# Reading a Minibinder Interface with a Class A Beta-Lactamase

The target is a beta-lactamase class A catalytic domain-containing protein from Thermoactinomycetaceae.

Target sequence: MNGQSPFQKLSGSLDAWKKKSSGIWGIWMEDLNTGEKWIWNEKQPFVAASMIKVPVMVAVYRAHALGKLCLSDRIELRREDRVGGSGVLQHLSYGTKFTIQDLVTLMIIQSDNTATNLLIDRLGKEFVQETLLALEMTDTVFINRLHIVPAGSNKTNQITAKDMARCFRLLATGQAVSRDASRKMVEILKKQQWRNCLPGRLPPSDSEIIGSLPRWEMAHKTGWVNQTLHDGGILYIASHSLILVVLSSGLDHHQAQREINHIGKWVYDAYTQASR

Starting minibinder sequence: GIDYEAALEDLLNDEDFQRLLPFYDDPEDPDELYDGFEKVFDRIADKYGLDDAQLEILFDALAERTNGRYFFVIEY

Predicted complex (target, then binder):
């Protein structure tokens, strides 16, 4: 057959890039169809930023499955609930009620911090922590709600590439809570609006031909703080399903984004060009 | 334009900020401490008309003034 798999081509590009890269990186790349992996610093802890919202979403669906809440339950947006950073609820009229399902959608696709904190308050921090244990994300630390946090301490939420990859793998394989819940959560992640990192240099996913299948789809979540930029999720391309987690710190935002854009493009090129 | 030196001075002299800083490394309740800091930052941002990017400039100035001792980030 051909002499080099798409994943082997990707691995070569990543190996070359790794030798020249600056900053601190934690990376997990996995082809779910072949079992091939490329892993670097997978246990390196990073400030989670909004990446922690993925297991928070799993916690909501787990609470629903356990009968502790209904996704149709409504929560009122109060003045004191408003939080800055990413999101839109901070700009809406107070007194409006939102379903838990809509808050999850906003938390994921707009990275809405107000929605996130409303959900965390409804679940309780202990339940989120219990969910991390149920997911076997044992190096993931959840201790605080979102918005402004100290940067120079181990007293804020932390993630690793290994644990985030596990979370996305459980979602991709229908094992996060249930098959039905996993499908719904993946569909929310596919509606991601912050598309400037891993998919940022990919061609448009839609074909010009009406009704045709997209060239690729990505179910993913970004997160960032000053000098920290992450993207991770599931890329569907060329009949493969790929777990991609790229965590970074120590670079300015635009430099980190350019590096992540390169990585996403190398994945795309490796899988869309004919193997030989 | 924005007087970041004045904003930093107001932040450093803020009574609530001074009261919260001793707990920066070892809070009993991280959410209460962080909510307290956020209220101070909101007050300063309102006074000087800072958006989130401009508030991050203030955070960098605070970190520089304190040799990296006290540094804050906004989550996105």
């Amino acid at each position: 057959m051909n002499g080099q798999s798409p994943f082997q081509k990707l691995s070569g590009s990543l190996d070359a890039w790794k030798k020249k890269s600056s900053g601190i990186w934690g990376i997990w790349m996995e082809d779910l169809n072949t079992g091939e992996k490329w892993i670097w610093n997978e246990k390196q802890p990073f400030v989670a930023a909004s990446m922690i919202k993925v297991p928070v979403m799993v916690a909501v669906y787990r609470a629903h499955a356990l009968g502790k809440l209904c996704l149709s339950d409504r929560i009122e947006l109060r003045r004191e609930d408003r939080v800055g950073g990413s999101g839109v609820l901070q700009h809406l009229s107070y007194g409006t009620k939102f379903t838990i399902q809509d808050l999850v959608t906003l938390m994921i696709i707009q990275s809405d911090n107000t929605a996130t904190n409303l959900l965390i308050d409804r679940l309780g921090k202990e339940f989120v922590q219990e969910t991390l244990l149920a997911l076997e994300m044992t190096d993931t630390v959840f201790i605080n709600r979102l918005h402004i946090v100290p940067a120079g301490s181990n007293k804020t939420n932390q993630i690793t590439a290994k644990d985030m990859a596990r979370c996305f793998r459980l979602l991709a394989t229908g094992q996060a809570v249930s098959r039905d819940a996993s499908r719904k959560m993946v569909e929310i992640l596919k509606k991601q609006q912050w598309r400037n990192c891993l998919p940022g240099r990919l061609p448009p996913s839609d074909s010009e031909i009406i009704g045709s299948l997209p060239r690729w789809e990505m179910a993913h979540k970004t997160g960032w703080v000053n000098q920290t930029l992450h993207d991770g999720g599931i890329l569907y391309i060329a009949s493969h399903s790929l777990i991609l987690v790229v965590l970074s710190s120590g670079l300015d935002h635009h430099q980190a984004q350019r590096e992540i854009n390169h990585i996403g493009k190398w994945v795309y090129d490796a899988y869309t060009q004919a193997s030989r | 334009g924005i007087d970041y030196e004045a904003a930093l001075e107001d932040l450093l002299n803020d009574e609530d900020f001074q009261r919260l800083l001793p707990f920066y490394d070892d809070p009993e309740d991280p959410d209460e401490l962080y909510d307290g800091f956020e209220k101070v930052f909101d007050r300063i941002a309102d006074k000087y008309g800072l958006d989130d990017a401009q508030l991050e400039i203030l955070f960098d100035a605070l970190a520089e003034r304190t040799n990296g001792r006290y540094f804050f980030v906004i989550e996105y």

All structures and binding effects here come from computation rather than measurement.

## F72M

Problem: What happens when F72M puts a flexible side chain in place of a ring in the binder's C-terminal loop?

Solution: Predicted binding is about unchanged, so the starting design remains the parent sequence. Phe72 rests against target Ile148 and Pro150. Methionine keeps both contacts and adds target Val149, while binder Glu75 loses a hydrogen bond to the backbone of target His147. Either hydrophobic side chain seems adequate.

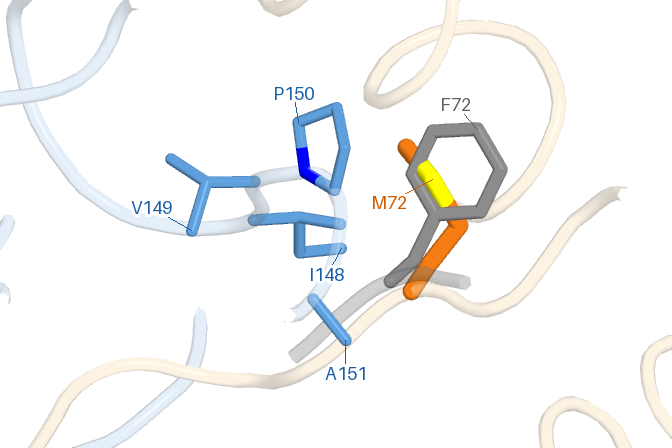
F72M is shown beside target Ile148, Val149, Pro150 and Ala151, with the old side chain gray, the new one orange and target residues blue. Here and below, any dashes link polar atoms that lie close in one sampled model; the description keeps to bonds found in a majority of the models.

## P27W, V73F and E75W

Problem: How does a candidate fare with three aromatic loop replacements, P27W, V73F and E75W?

Solution: It is a poorer predicted binder and is set aside. Trp27 leans on target Lys155, and Phe73 extends to target Asn226. Trp75 reaches target Val47, Ala48, Ala49 and Asn157 but gives up glutamate's hydrogen bonds with target His147. Added contact evidently guarantees nothing, though no single replacement can be blamed.

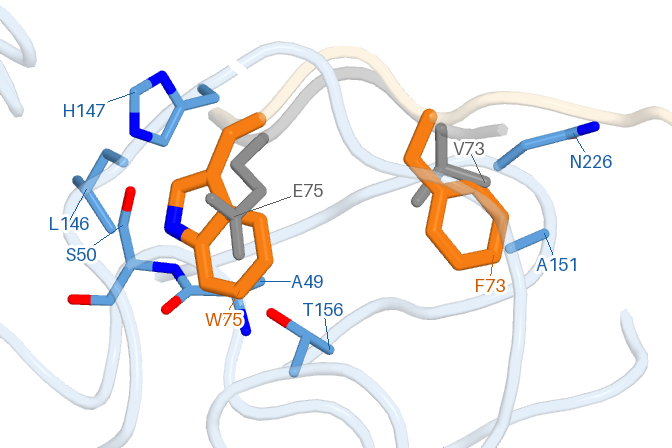
E75W and V73F are shown with target residues including Ala49, His147, Ala151 and Asn226.

## I74F

Problem: Does I74F, in the binder's C-terminal loop, help or hurt?

Solution: It is predicted to strengthen binding and enters the parent sequence. Ile74 only grazes the target, whereas Phe74 settles against target Gly84, Gly85 and Ile148. Glycines leave their backbone exposed, which plausibly suits a flat ring. Binder Asp52 also gains a salt bridge to target Arg82 and a hydrogen bond to target Gln90.

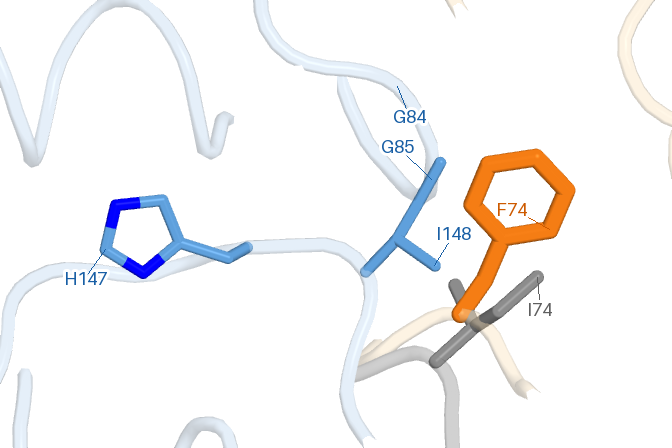
I74F is shown with target Gly84, Gly85, His147 and Ile148.

## D25Y, D46W and Y76D

Problem: What follows from combining D25Y in a loop, D46W in helix 3 and Y76D at the binder's end?

Solution: The combination is expected to hurt and is dropped. Asp76 adds hydrogen bonds but loses tyrosine's packing against target Gly85 and Trp194. Trp46 forfeits a salt bridge to target Arg79, although binder Asp42 picks one up. Position 25 remains marginal. The lost ring or the lost charge at 46 could be responsible.

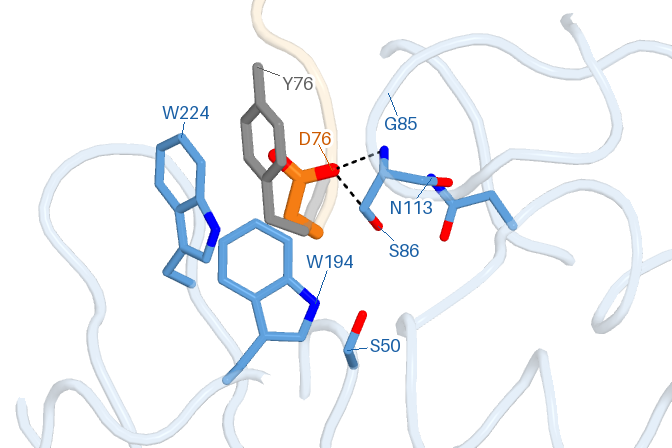
Y76D is shown with target Ser50, Gly85, Ser86, Asn113, Trp194 and Trp224.

## E38I

Problem: What does E38I do by making a charged position in binder helix 3 hydrophobic?

Solution: This replacement is predicted to diminish binding, so Glu38 stays. Both side chains lie against target His147 and Ile148, but only glutamate hydrogen-bonds to the backbone of target Gly84 and Ile148. That polar link between two target loops is probably what isoleucine cannot replace.

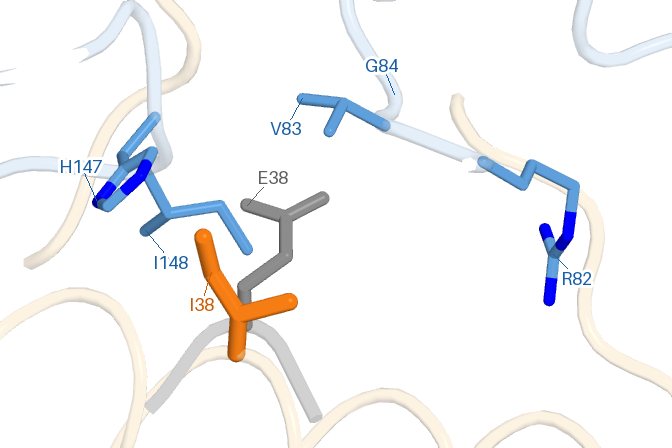
E38I is shown with target Arg82, Val83, Gly84, His147 and Ile148.

## E75I

Problem: How does the same exchange fare in the binder's C-terminal loop, as E75I?

Solution: Here it is predicted to boost binding, and it is carried forward. Ile75 keeps contact with target Leu146 and Val149, adds target Ala49 and forms a main-chain hydrogen bond with target Ser86. These nonpolar neighbors appear to suit isoleucine, despite the loss of glutamate's hydrogen bond to the backbone of target His147.

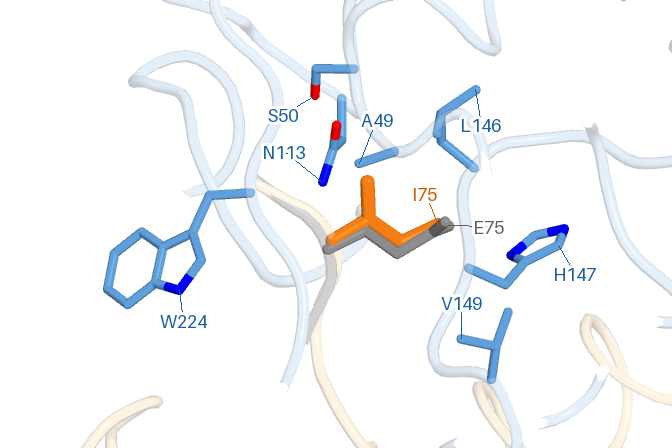
E75I is shown with target residues including Ala49, Leu146, His147 and Val149.

## D42F

Problem: What is the effect of placing a ring in binder helix 3 with D42F?

Solution: Expected binding holds level, and the parent sequence stands. Phe42 trades a salt bridge with target Arg82 for packing against that residue and target Val83. Binder Asp46 gains a bridge to the same arginine while binder Asp52 loses one, so gains and losses may cancel.

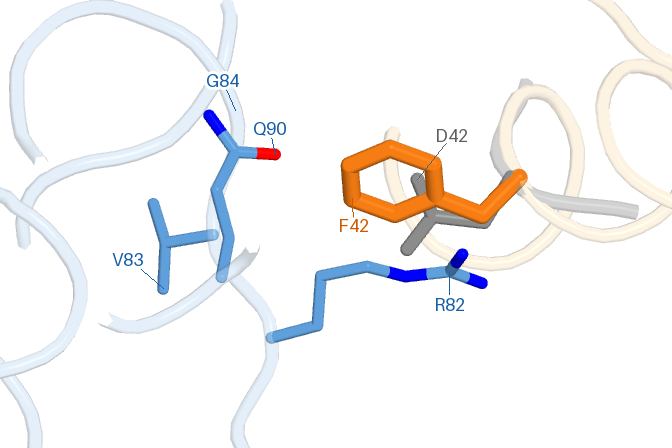
D42F is shown with target Arg82, Val83, Gly84 and Gln90.

## D25I, D29A and F74L

Problem: How do the loop replacements D25I, D29A and F74L act together?

Solution: They are predicted to weaken binding greatly and are discarded. Leu74 touches the same target residues as phenylalanine. Positions 25 and 29 lose faint contacts with target Lys155 and Lys125, respectively. Nearby, binder Asp26 and Pro27 let go of target Lys155, and binder Pro30 leaves target Ile143. Removing negative charge near lysines may loosen this stretch, but leucine could also contribute.

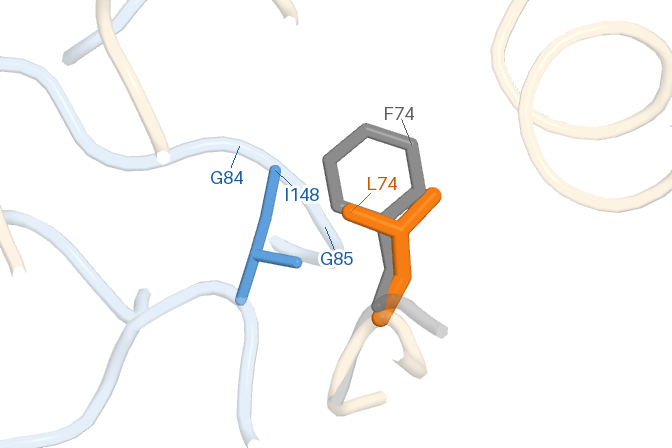
F74L is shown with target Gly84, Gly85 and Ile148.

## D35A

Problem: What comes of trimming a side chain in binder helix 3 with D35A?

Solution: The predicted effect is neutral, leaving the parent sequence as it is. Asp35 touches target His147, and alanine does too, suggesting that the carboxylate contributes little in this setting.

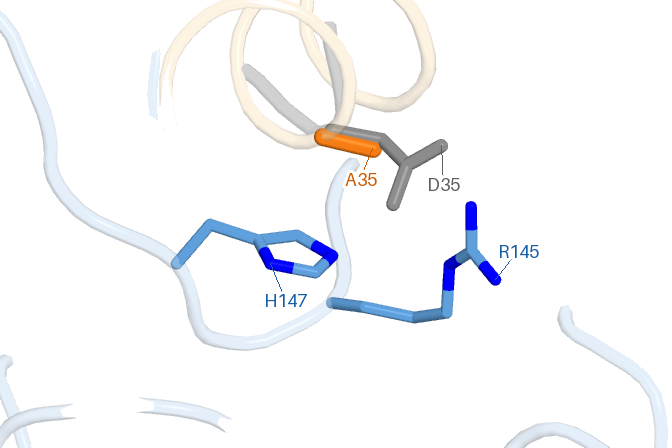
D35A is shown with target Arg145 and His147.

## F71K

Problem: How does the binder respond when F71K brings a positive charge into its C-terminal loop?

Solution: Computed binding stays about the same, and this candidate is not adopted. Both residues touch target Ala151 and share a main-chain hydrogen bond with it. Such a bond needs no particular side chain, which may explain the tolerance.

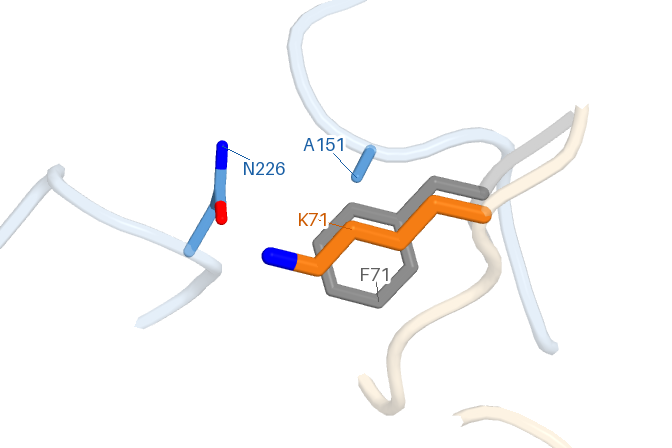
F71K is shown with target Ala151 and Asn226.

## Y24D

Problem: What happens when Y24D puts a short acid in binder helix 2?

Solution: It is expected to hurt binding, so Tyr24 is retained. The tyrosine lies against target Pro150, while aspartate finds no lasting partner. Aromatic rings often pair well with proline, and a new contact between binder Phe23 and that proline apparently does not compensate.

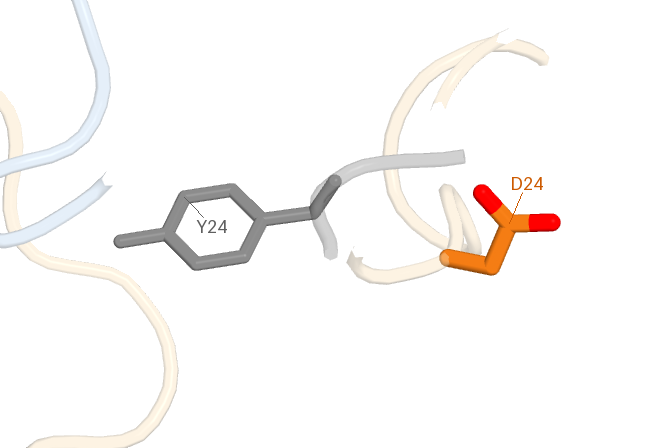
Y24D is shown with the old binder laid onto the new pose and no target residue near enough to draw.

## D35A, D42F and F71K

Problem: What results when D35A, D42F and F71K appear in one candidate?

Solution: It is a better predicted binder and becomes the parent sequence. Ala35 and Lys71 preserve their positions' contacts, while Phe42 covers target Arg82, Val83 and Gly84. Binder Glu38 gains a hydrogen bond to target His147, and binder Asp46 takes over from Asp42 and Asp52 in pairing with target Arg82. Each replacement is neutral alone, so small benefits may be adding up, but the contacts do not settle how.

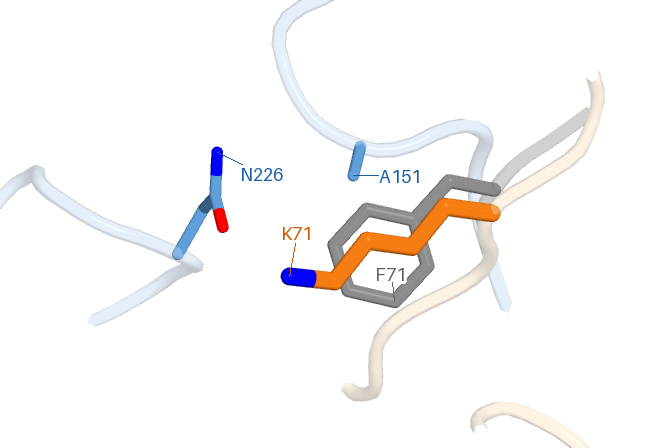
F71K is shown in this candidate with target Ala151 and Asn226.

## Y76F

Problem: What does removing the hydroxyl of the binder's terminal residue with Y76F do?

Solution: Predicted binding hardly moves, and Tyr76 stays. Phenylalanine keeps the packing against target Gly85, Ser86 and Trp224, adds target Trp194 and preserves the backbone hydrogen bonds. The hydroxyl therefore looks dispensable.

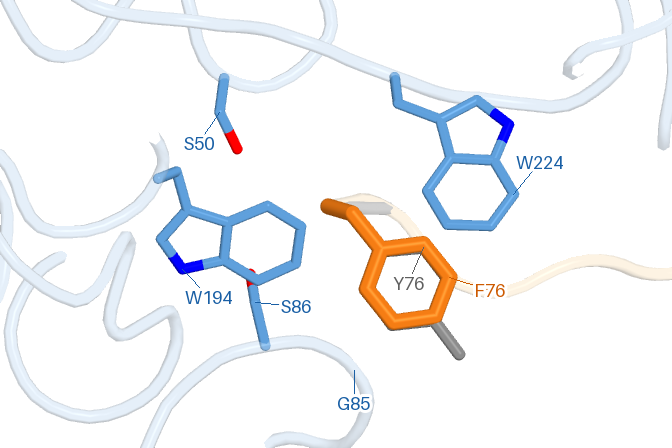
Y76F is shown with target Ser50, Gly85, Ser86, Trp194 and Trp224.

## D25E, D31L and F42V

Problem: How does D25E in a loop fare alongside D31L and F42V in binder helix 3?

Solution: The set is predicted to diminish binding sharply and is not kept. Leu31 touches target Ile143 and Asn144 but cannot reproduce aspartate's salt bridges to target Lys125 and Arg145. Val42 loses the ring's contacts, and Glu25 has no stable partner. The losses at 31 and 42 are likely causes, though their shares are unknown.

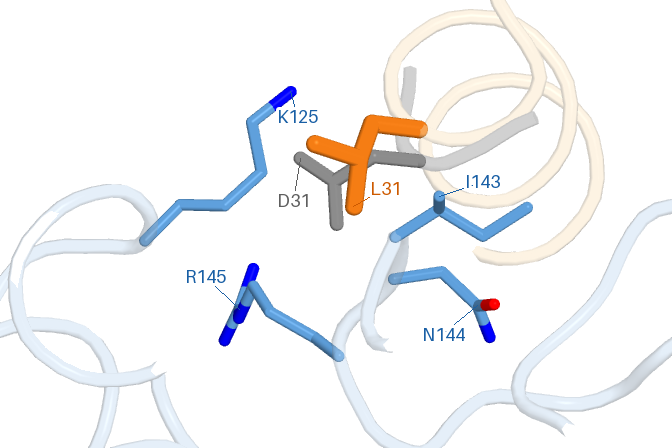
D31L is shown with target Lys125, Ile143, Asn144 and Arg145.

## D31N, F42L and I75Y

Problem: What about D31N and F42L in binder helix 3, with I75Y in the C-terminal loop?

Solution: This candidate is a far poorer predicted binder, so the parent sequence stands. Asn31 keeps a hydrogen bond to the backbone of target Arg145 but loses both salt bridges. Leu42 merely skims the surface that phenylalanine covers. Tyr75 retains isoleucine's contacts and adds target Val225 and Thr156. Suspicion again falls on positions 31 and 42, although tyrosine's bulk may also matter.

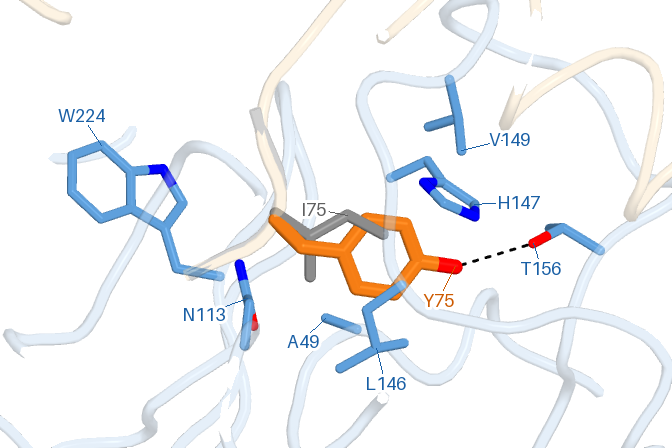
I75Y is shown with target residues including Ala49, Leu146, Val149 and Thr156.

## F74V

Problem: What does a small, branched side chain do in the binder's C-terminal loop, as F74V?

Solution: It is predicted to weaken binding, and Phe74 remains. Valine still meets target Ile148 but no longer covers target Gly84 and Gly85. Binder Glu38 also loses its hydrogen bond to target Gly84. As with isoleucine, the side chain seems too short to span this surface.

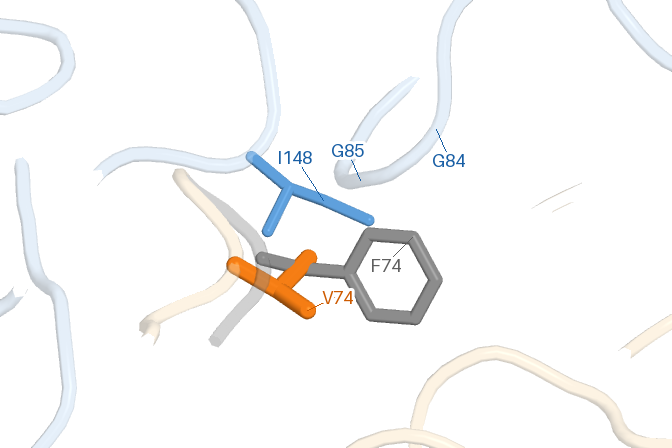
F74V is shown with target Gly84, Gly85 and Ile148.

## The design with D35A, D42F, F71K, I74F and E75I

The best candidate carries these five replacements. It is a far better predicted binder than the starting design, and its interface is modelled with confidence.

Final sequence: GIDYEAALEDLLNDEDFQRLLPFYDDPEDPDELYAGFEKVFFRIADKYGLDDAQLEILFDALAERTNGRYKFVFIY

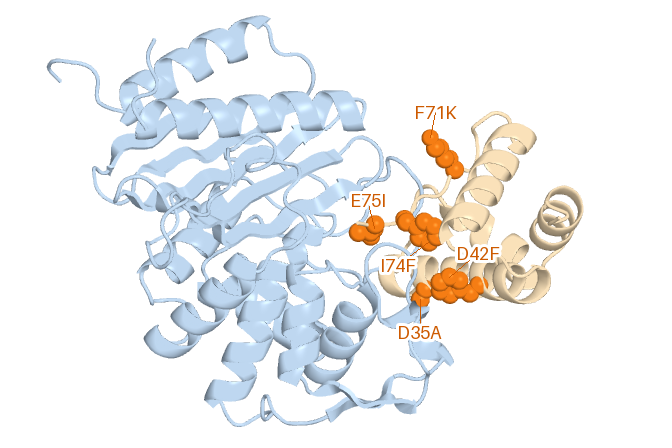
The whole final complex is shown with the target pale blue, the binder pale orange and side chains that differ from the start as orange spheres.

## What this target wants from a binder

The predictions favor a C-terminal binder loop that combines backbone hydrogen bonds with hydrophobic side chains. Position 74 does best with phenylalanine over target Gly84, Gly85 and Ile148, and position 75 with isoleucine among target Ala49, Leu146 and Val149. Position 76 accepts tyrosine or phenylalanine, 72 phenylalanine or methionine, and 71 phenylalanine or lysine.

Elsewhere in the binder, they favor Tyr24 against target Pro150 and Glu38 linking the backbones of two target loops. Combined replacements suggest, less directly, keeping an acid at 31 for target Lys125 and Arg145, an acid at 46 for target Arg79 and Arg82, and phenylalanine at 42 together with binder Ala35 and Lys71.

The predictions argue against isoleucine at 38, aspartate at 24 and short, branched residues at 74. Large aromatics at 75, aspartate at 76 and removal of the acids at 25 and 29 also call for caution, although each appears only alongside other replacements.